The target is a biotin/lipoyl attachment domain-containing protein from the Bacteroidota/Chlorobiota group.

Target sequence: MIELKPNQLVIDDTVYETKLTRKFRFRKKYEAPNPKHLNAFIPGVISDIYVKPGQHVKEGDKILILEAMKMKNTVTSEITGKVKEIKVTSGKMVTKNQLLIEFE

Starting antibody Fv, numbered sequentially along each chain: VH: DVQLQESGPSLVKPSQTLSLTCSVTGDSIDDMIWSWIRKFPGNRLEYMGYVFPNGDTYYNPSLKSRISITRDTSKNQYYLDLNSVTTEDTATYYCANLMRGYWGQGTLVTVSA VL: DIVLTQSPATLSVTPGNSVSLSCRASQSVSEFLHWYQQKSHESPRLLIKYASTLQSGIPSRFSGSGSGTDFTLSINSVETEDFGMYFCQQNKSELDTFGGGTKLEIK

Backbone model:
Amino acid sequence: MIELKPNQLVIDDTVYETKLTRKFRFRKKYEAPNPKHLNAFIPGVISDIYVKPGQHVKEGDKILILEAMKMKNTVTSEITGKVKEIKVTSGKMVTKNQLLIEFE
Amino acid sequence: DVQLQESGPSLVKPSQTLSLTCSVTGDSIDDMIWSWIRKFPGNRLEYMGYVFPNGDTYYNPSLKSRISITRDTSKNQYYLDLNSVTTEDTATYYCANLMRGYWGQGTLVTVSA
Amino acid sequence: DIVLTQSPATLSVTPGNSVSLSCRASQSVSEFLHWYQQKSHESPRLLIKYASTLQSGIPSRFSGSGSGTDFTLSINSVETEDFGMYFCQQNKSELDTFGGGTKLEIK
Repeated sequence: MIELKPNQLVIDDTVYETKLTRKFRFRKKYEAPNPKHLNAFIPGVISDIYVKPGQHVKEGDKILILEAMKMKNTVTSEITGKVKEIKVTSGKMVTKNQLLIEFE
Repeated sequence: DVQLQESGPSLVKPSQTLSLTCSVTGDSIDDMIWSWIRKFPGNRLEYMGYVFPNGDTYYNPSLKSRISITRDTSKNQYYLDLNSVTTEDTATYYCANLMRGYWGQGTLVTVSA
Repeated sequence: DIVLTQSPATLSVTPGNSVSLSCRASQSVSEFLHWYQQKSHESPRLLIKYASTLQSGIPSRFSGSGSGTDFTLSINSVETEDFGMYFCQQNKSELDTFGGGTKLEIK
């Protein structure tokens, strides 16, 4: 079993050296989820929005309906806080992890 | 299928409280944002305030000391109280759900001695 | 408050011609701009939501465009039933606001 260094590659039992590109050395670090952001769990269509900018919400309050695969998913707040901005419109398709709501 | 109907007095004296009721059929008022809007003579529209699904309210700052919006979910109704009215409060008052585009027919309220 | 300025205040048109109505916001409302029609003795009727999405049941001769601060409602081939008041409304901010309206009248 050959132990590889980060800049090495094995092809047909031969160890090769690879060159790291400048772009590889500056790749983004992992970032933890932002607790002030409510992101889409799944792709779908926003059918209803129950909040407005400036509204105070509690954990569990209804925020919006995300419709996917003919199921209406009620998206609730994961925090107690004030809505800063709504990033989506009713009827719009969203992708997984797309930012929907920003909190203050 | 959803209908909104305003009811209340058509004439109110200055310094009194204007009280209106919005009756909603075909939808539940505890699930959405419901609002009051008025149209002055001369066609200027003013957003007065709304009630959220959790019962909290937001009021137009220009009315904040005089306005109260309440609801009764068992009757599927919500209410407008506007205190200390003057002739400048003469307008057609609408209840509405702007997110869905639902409007009541409107009720003209005249403030006159 | 976000001020919505509609122009022109009055627009006279011969039926069959096309028109454009302008709404300008004092600050960006992104796409959170909606268009209403109100005829005499009727409640406002939602035409366009979110700048460009035609409301169900509204004729396809109506269309909306724009984002940010400048928005346009277009009516292709105006019909006699289209005369009345047109308002824009924004819901980007905590306080919803309305434009002053454009009166569409027969020339």

Every structure and binding outcome here comes from prediction rather than measurement.

## Step 1: heavy 33 and light 93

Heavy Ile33, which rests against target Val51 and Lys52, changes to Pro. Light Ser93, which grazes target Lys52 and Pro53, changes to Arg.

This form is predicted to grip the target far less tightly, so the starting design remains the incumbent. No reliable binding pose emerges. Proline may distort the loop, or arginine may be repelled by target Lys52.

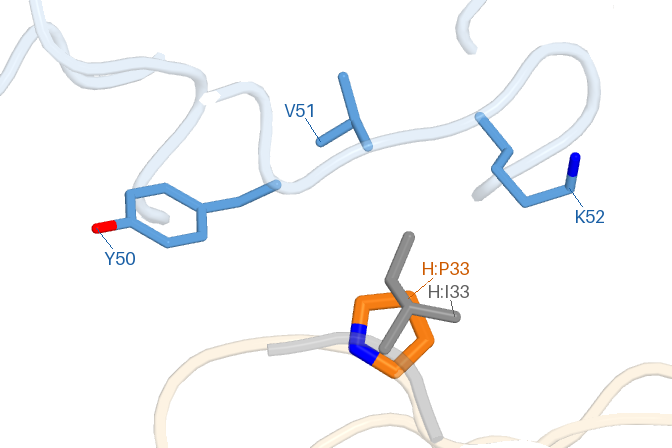
Heavy Ile33 to Pro, overlaid on the earlier pose near target Tyr50, Val51 and Lys52, with the old side chain gray, the new one orange and target residues blue. These views use one predicted model apiece and draw its polar contacts as dashes; the text counts only contacts that most of the models share.

## Step 2: heavy 32 and light 94

The changes are heavy Met32 to Arg and light Glu94 to Gln. The methionine brushes target Tyr50, and the glutamate lies against target Pro53 and Gly54.

The predicted effect is favorable for binding, and this variant becomes the incumbent. Arg32 forms a salt bridge with target Asp48 and both stacks against and hydrogen-bonds to target Tyr50. Gln94 keeps the old packing and adds backbone hydrogen bonds involving target Lys52 and Gly54. Heavy Asn54 also gains a hydrogen bond to target Asp61. Both new side chains find polar partners, so either could account for the gain.

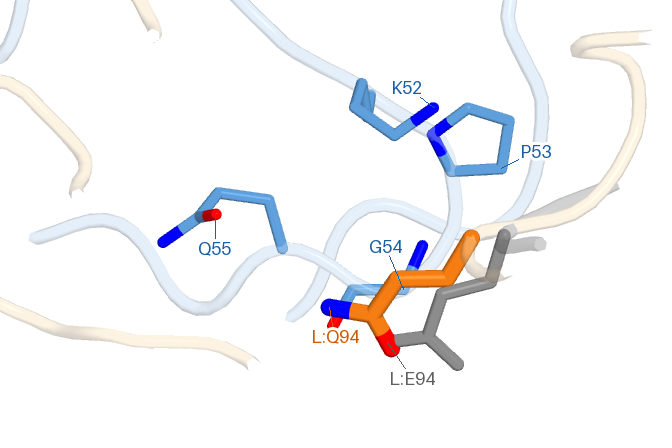
Light Glu94 to Gln beside target Lys52, Pro53, Gly54 and Gln55.

## Step 3: heavy 32 and light 92

Heavy Arg32, the partner of target Asp48 and Tyr50, changes to Asp. Light Lys92, salt-bridged to target Glu85, changes to Arg.

Computed affinity turns out lower than the incumbent's. Arg92 keeps its bridge and adds a hydrogen bond to the target Ile86 backbone, but Asp32 only skims target Tyr50. Replacing a positive partner for target Asp48 with a negative one is the likelier cost.

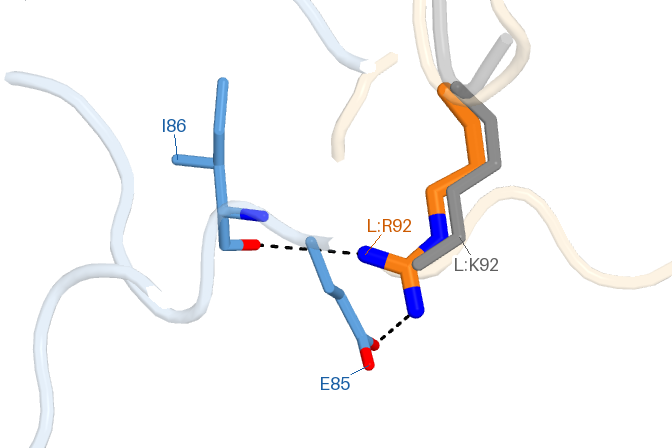
Light Lys92 to Arg beside target Glu85 and Ile86.

## Step 4: light 31 and 50

This step takes light Glu31 to Asp and light Tyr50 to Trp. Both original residues meet target Thr89, the glutamate faintly and the tyrosine closely.

Predicted affinity stands below that of the incumbent. Asp31 bridges to target Lys92, while Trp50 covers target Thr89 and Ser90 and hydrogen-bonds to the latter. Heavy Pro53, however, takes over from heavy Arg32 in packing against target Tyr50. Local gains may come with a less favorable fit elsewhere.

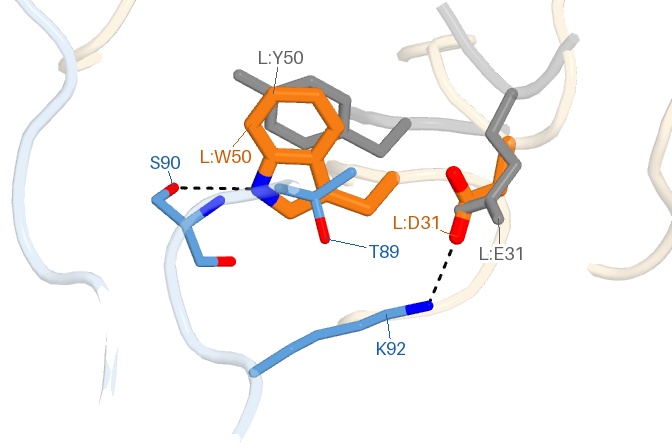
Light Tyr50 to Trp and light Glu31 to Asp near target Thr89, Ser90 and Lys92.

## Step 5: heavy 33 and 56

Heavy Ile33, seated on target Val51 and Lys52, changes to Arg. Heavy Asp56, in slight contact with target Gln55 and His56, changes to Asn.

The modelled grip is much looser than the incumbent's, and the binder has no trustworthy placement. A long, positive side chain probably suits neither the nonpolar valine nor the like-charged lysine, though Asn56 may contribute.

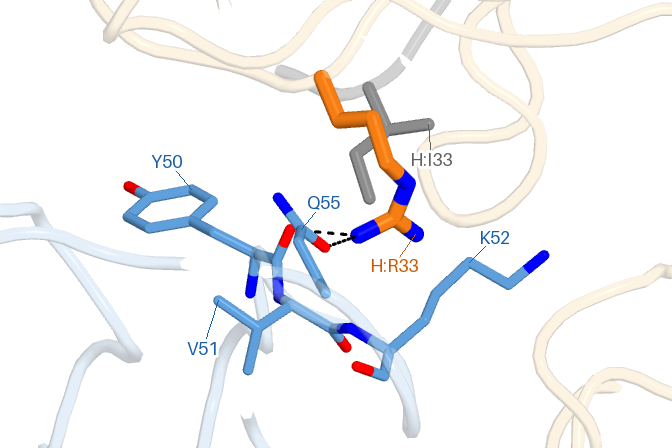
Heavy Ile33 to Arg near target Tyr50, Val51, Lys52 and Gln55.

## Step 6: heavy 32 and 52

Heavy Arg32 changes to Ile and heavy Phe52 to Leu. The arginine engages target Asp48 and Tyr50, and the phenylalanine spans target Val51, Gln55 and Val57.

The computed effect is unfavorable for binding, and the incumbent stays. Ile32 still leans on target Tyr50 but can form neither a salt bridge nor a side-chain hydrogen bond. Leu52 reaches only target Gln55, suggesting that a broad ring is needed to cover the valines.

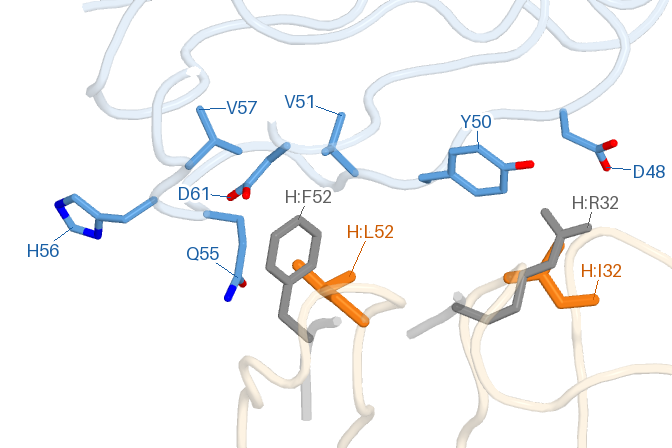
Heavy Phe52 to Leu and heavy Arg32 to Ile among target Asp48, Tyr50, Val51, Gln55, His56, Val57 and Asp61.

## Step 7: heavy 50 and light 50

Heavy Tyr50, which lies along target Lys52 and hydrogen-bonds to target Gln55, changes to Arg. Light Tyr50, resting on target Thr89, changes to Lys.

Predicted affinity turns out far lower than the incumbent's, with no dependable pose. Flexible, charged side chains probably replace flat rings poorly, especially where arginine would approach target Lys52.

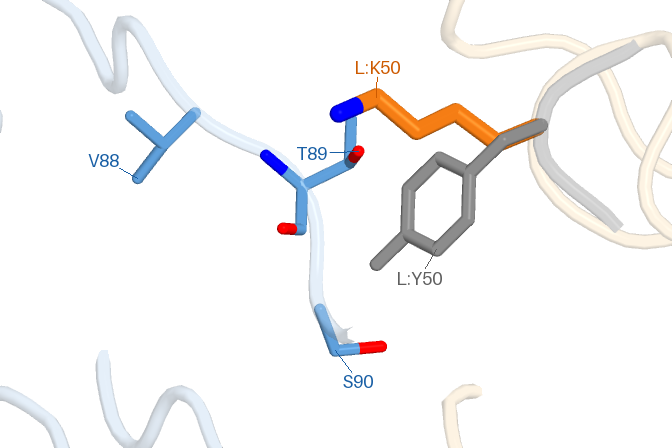
Light Tyr50 to Lys, overlaid on the earlier pose near target Val88, Thr89 and Ser90.

## Step 8: heavy 32 and light 93

Heavy Arg32, bonded to target Asp48 and Tyr50, changes to Lys. Light Ser93, at the fringe of target Lys52 and Pro53, changes to Ile.

Modelled affinity stands far below the incumbent's, and the complex cannot be placed with confidence. Lysine keeps the charge but lacks arginine's flat, hydrogen-bonding tip, while isoleucine may crowd the light-chain loop. Either could be responsible.

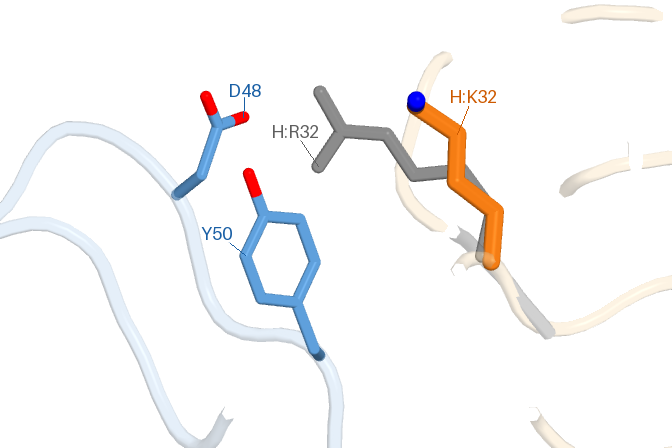
Heavy Arg32 to Lys near target Asp48 and Tyr50.

## Step 9: light 50 and 93

The changes are light Tyr50 to Phe and light Ser93 to Thr. The tyrosine sits on target Thr89, and the serine grazes target Lys52 and Pro53.

This form is expected to hold the target less tightly than the incumbent does. Both replacements keep the same contacts, although heavy Pro53 again supplants heavy Arg32 against target Tyr50. The local contacts do not explain the decline.

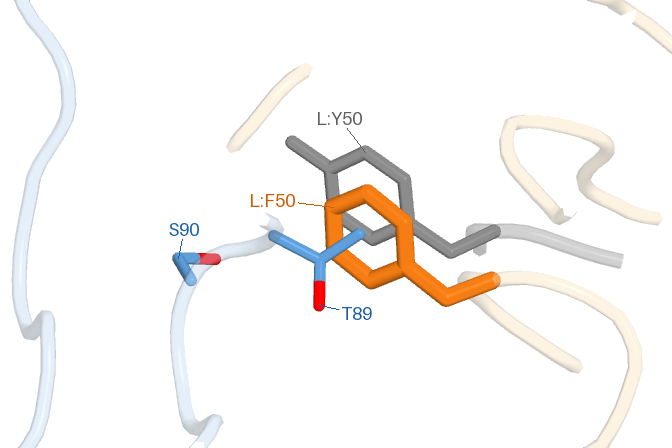
Light Tyr50 to Phe near target Thr89 and Ser90.

## Step 10: heavy 56 and light 49

Heavy Asp56, brushing target Gln55 and His56, changes to Tyr. Light Lys49, a framework residue just reaching target Ser90, changes to Ser.

The predicted effect on binding is unfavorable, leaving the incumbent in place. Tyr56 settles against target His56, while Ser49 makes no lasting contact. Heavy Pro53 once more replaces heavy Arg32 on target Tyr50, a recurring shift that may reflect poorer seating.

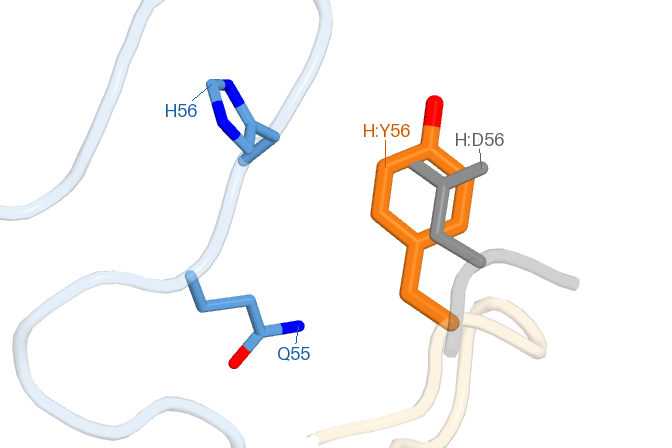
Heavy Asp56 to Tyr beside target Gln55 and His56.

## Step 11: heavy 53 and 99

Heavy Pro53, which has no persistent target contact, changes to Leu. Heavy Met99, which lies against target Ile49, changes to Asp.

Computed affinity turns out higher, and this variant becomes the incumbent. Leu53 nestles against target Tyr50 and Lys62. Asp99 gives up the Ile49 contact and sits near the like-charged target Asp48. The leucine's added packing is the more plausible benefit, but neither change is tested alone.

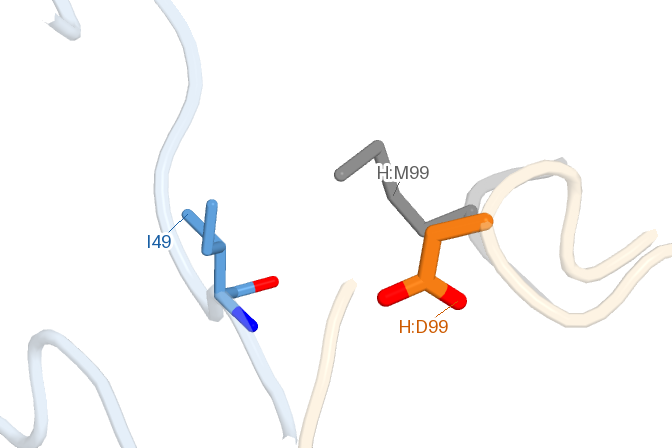
Heavy Met99 to Asp near target Ile49.

## Step 12: heavy 31 and 54

Heavy Asp31, salt-bridged to target Lys62 in the incumbent, changes to Tyr. Heavy Asn54, hydrogen-bonded to target Asp61, also changes to Tyr.

Predicted affinity stands below the incumbent's. Tyr54 keeps the bond and adds packing with target Lys58 and Asp61, but Tyr31 only skims target Tyr50 and Lys62. Heavy Tyr50 loses its bond to target Gln55, and heavy Leu53 leaves target Tyr50. Extra bulk apparently cannot repay these losses and the missing salt bridge.

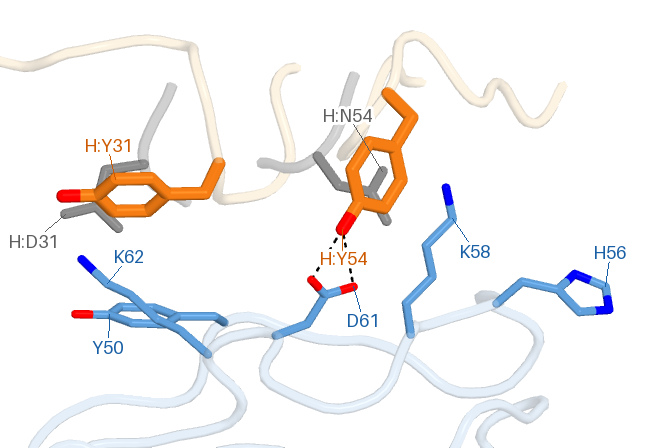
Heavy Asn54 to Tyr and heavy Asp31 to Tyr near target Tyr50, His56, Lys58, Asp61 and Lys62.

## Step 13: heavy 54 and light 31

Heavy Asn54, bonded to target Asp61, changes to Ser. Light Glu31, which in the incumbent bridges to target Lys92, changes to Gln.

This form is predicted to grip far less tightly. Both interactions fade to glancing contacts, probably because serine is too short and glutamine is uncharged. Heavy Tyr50 also releases target Gln55, and heavy Phe52 leaves target Val51. The incumbent stays.

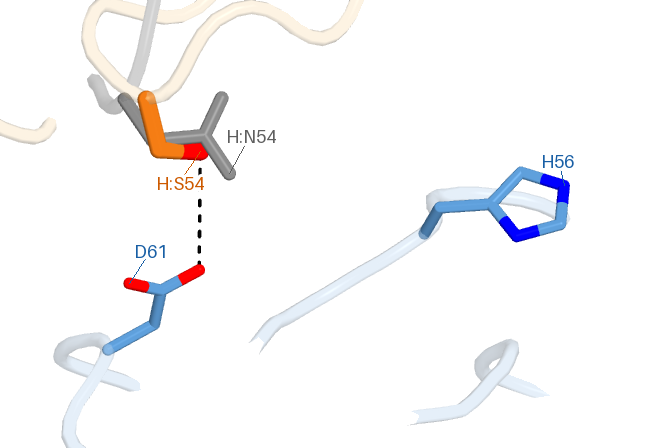
Heavy Asn54 to Ser near target His56 and Asp61.

## Step 14: heavy 31 and 33

Heavy Asp31, paired with target Lys62, changes to Ile. Heavy Ile33, against target Val51 and Lys52, changes to Gln.

The modelled effect is strongly unfavorable relative to the incumbent. Ile31 merely brushes target Tyr50, Gln33 makes only faint contacts, and light Gln94 loses its packing with target Pro53. The pair seems to put a nonpolar group where charge is useful and a polar group where nonpolar packing is useful.

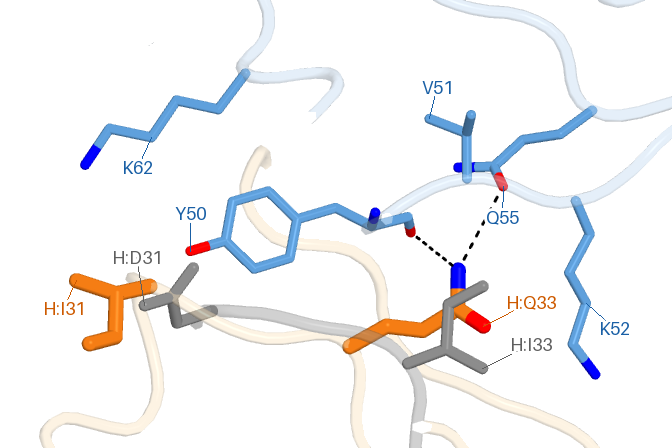
Heavy Ile33 to Gln and heavy Asp31 to Ile near target Tyr50, Val51, Lys52, Gln55 and Lys62.

## Step 15: heavy 31 and light 92

The changes are heavy Asp31 to Gly and light Lys92 to Arg. The original residues bridge to target Lys62 and Glu85, respectively.

Expected affinity turns out much lower than the incumbent's. Arg92 again keeps its bridge and bonds to the target Ile86 backbone. Gly31 loses its bridge, heavy Tyr50 loses its bond to target Gln55, and heavy Phe52 leaves both target valines. The missing acid is a likely cause, though Arg92 is never tested alone.

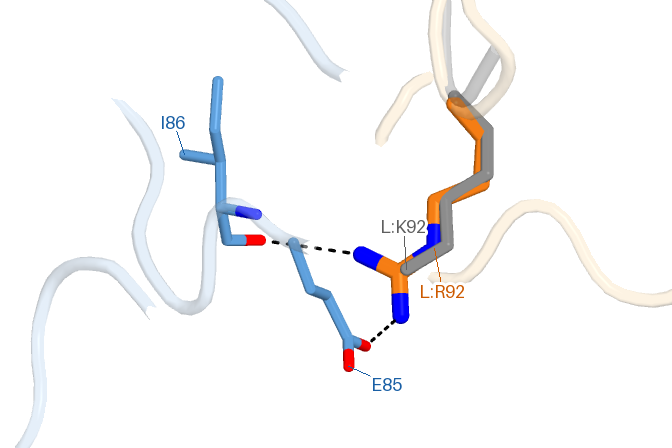
Light Lys92 to Arg with target Glu85 and Ile86.

## Step 16: heavy 33 and 99

Heavy Ile33, touching target Val51 and Lys52, changes to Leu. Heavy Asp99, close to target Asp48, changes to Phe.

Computed affinity stands far below the incumbent's. Phe99 spreads across target Ile49 through Lys52, while Leu33 retains only Lys52. Heavy Asn54 and Asp56 bond to the target His56 backbone, but heavy Phe52 leaves the valines and heavy Tyr50 loses its Gln55 bond. Removing a like-charge pairing may count for little if the new shapes displace neighboring contacts.

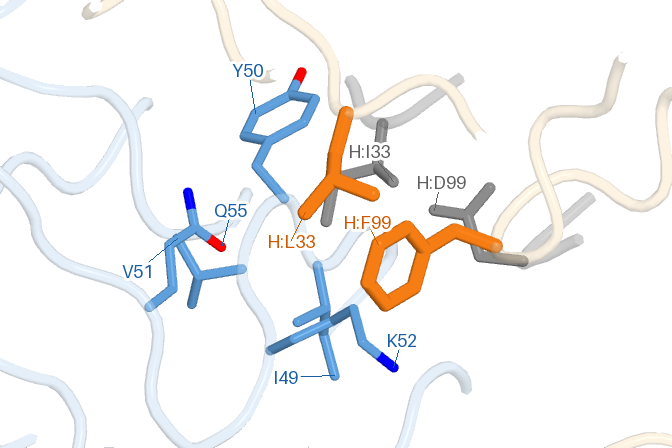
Heavy Asp99 to Phe and heavy Ile33 to Leu near target Ile49, Tyr50, Val51, Lys52 and Gln55.

## Step 17: heavy 31 and light 32

Heavy Asp31, bridged to target Lys62, changes to Pro. Light Phe32, covering target Ile86 and Thr89, changes to Met.

The predicted grip is far weaker than the incumbent's. Pro31 touches target Lys62 without pairing with its charge, and Met32 retains only target Thr89. The heavy-chain contacts shift toward target His56 as in step 16. Losing both an acid and a ring probably loosens both chains.

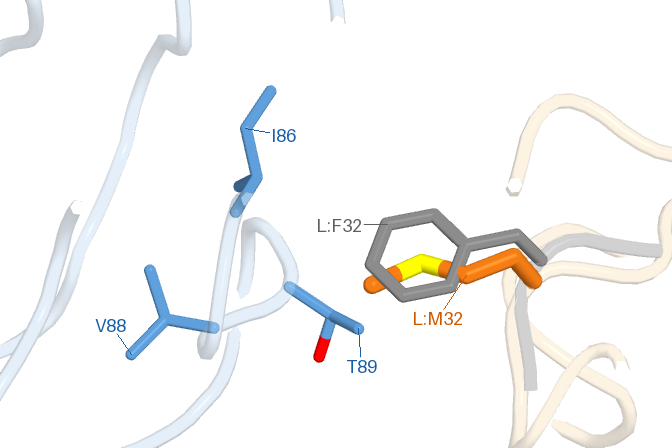
Light Phe32 to Met near target Ile86, Val88 and Thr89.

## What the target wants

The best design comes from step 11 and is predicted, with a confidently modelled interface, to bind far better than the start. It carries heavy Met32 to Arg, heavy Pro53 to Leu, heavy Met99 to Asp and light Glu94 to Gln.

Final sequence: VH: DVQLQESGPSLVKPSQTLSLTCSVTGDSIDDRIWSWIRKFPGNRLEYMGYVFLNGDTYYNPSLKSRISITRDTSKNQYYLDLNSVTTEDTATYYCANLDRGYWGQGTLVTVSA VL: DIVLTQSPATLSVTPGNSVSLSCRASQSVSEFLHWYQQKSHESPRLLIKYASTLQSGIPSRFSGSGSGTDFTLSINSVETEDFGMYFCQQNKSQLDTFGGGTKLEIK

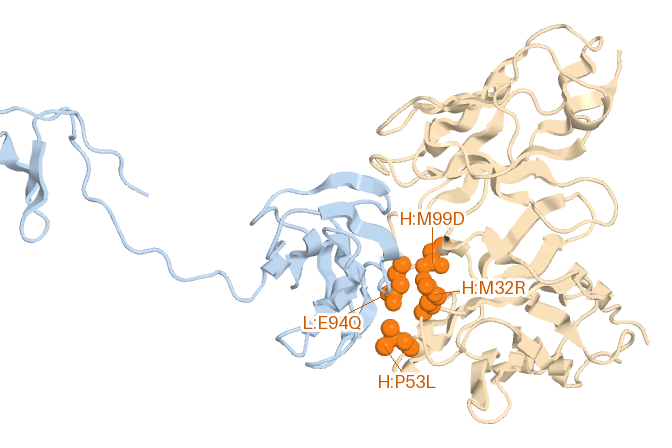
The final complex, with the target pale blue, the binder pale orange and side chains differing from the start as orange spheres.

The predictions favor nonpolar and aromatic packing supported by matched charges. Heavy Ile33, Tyr50 and Phe52 cover target Val51, Lys52, Gln55 and Val57, while heavy Leu53 meets target Tyr50 and Lys62. Light Phe32 and Tyr50 supply rings for target Ile86, Thr89 and Ser90.

Acids at heavy 31, light 31 and light 96 pair with target Lys62, Lys92 and Lys52, respectively. Heavy Arg32 pairs with target Asp48, and light Lys92 with target Glu85. Neutral amides suit heavy 54, facing target Asp61, and light 94, along target Lys52 to Gly54.

Because every change comes paired with another, individual preferences remain inferences. The predictions argue against removing the acid at heavy 31, replacing heavy Arg32 or Ile33 even with close relatives, enlarging light Ser93, or giving up the aromatic rings. They also disfavor new contacts that cost heavy Tyr50 and Phe52 their hold on the target.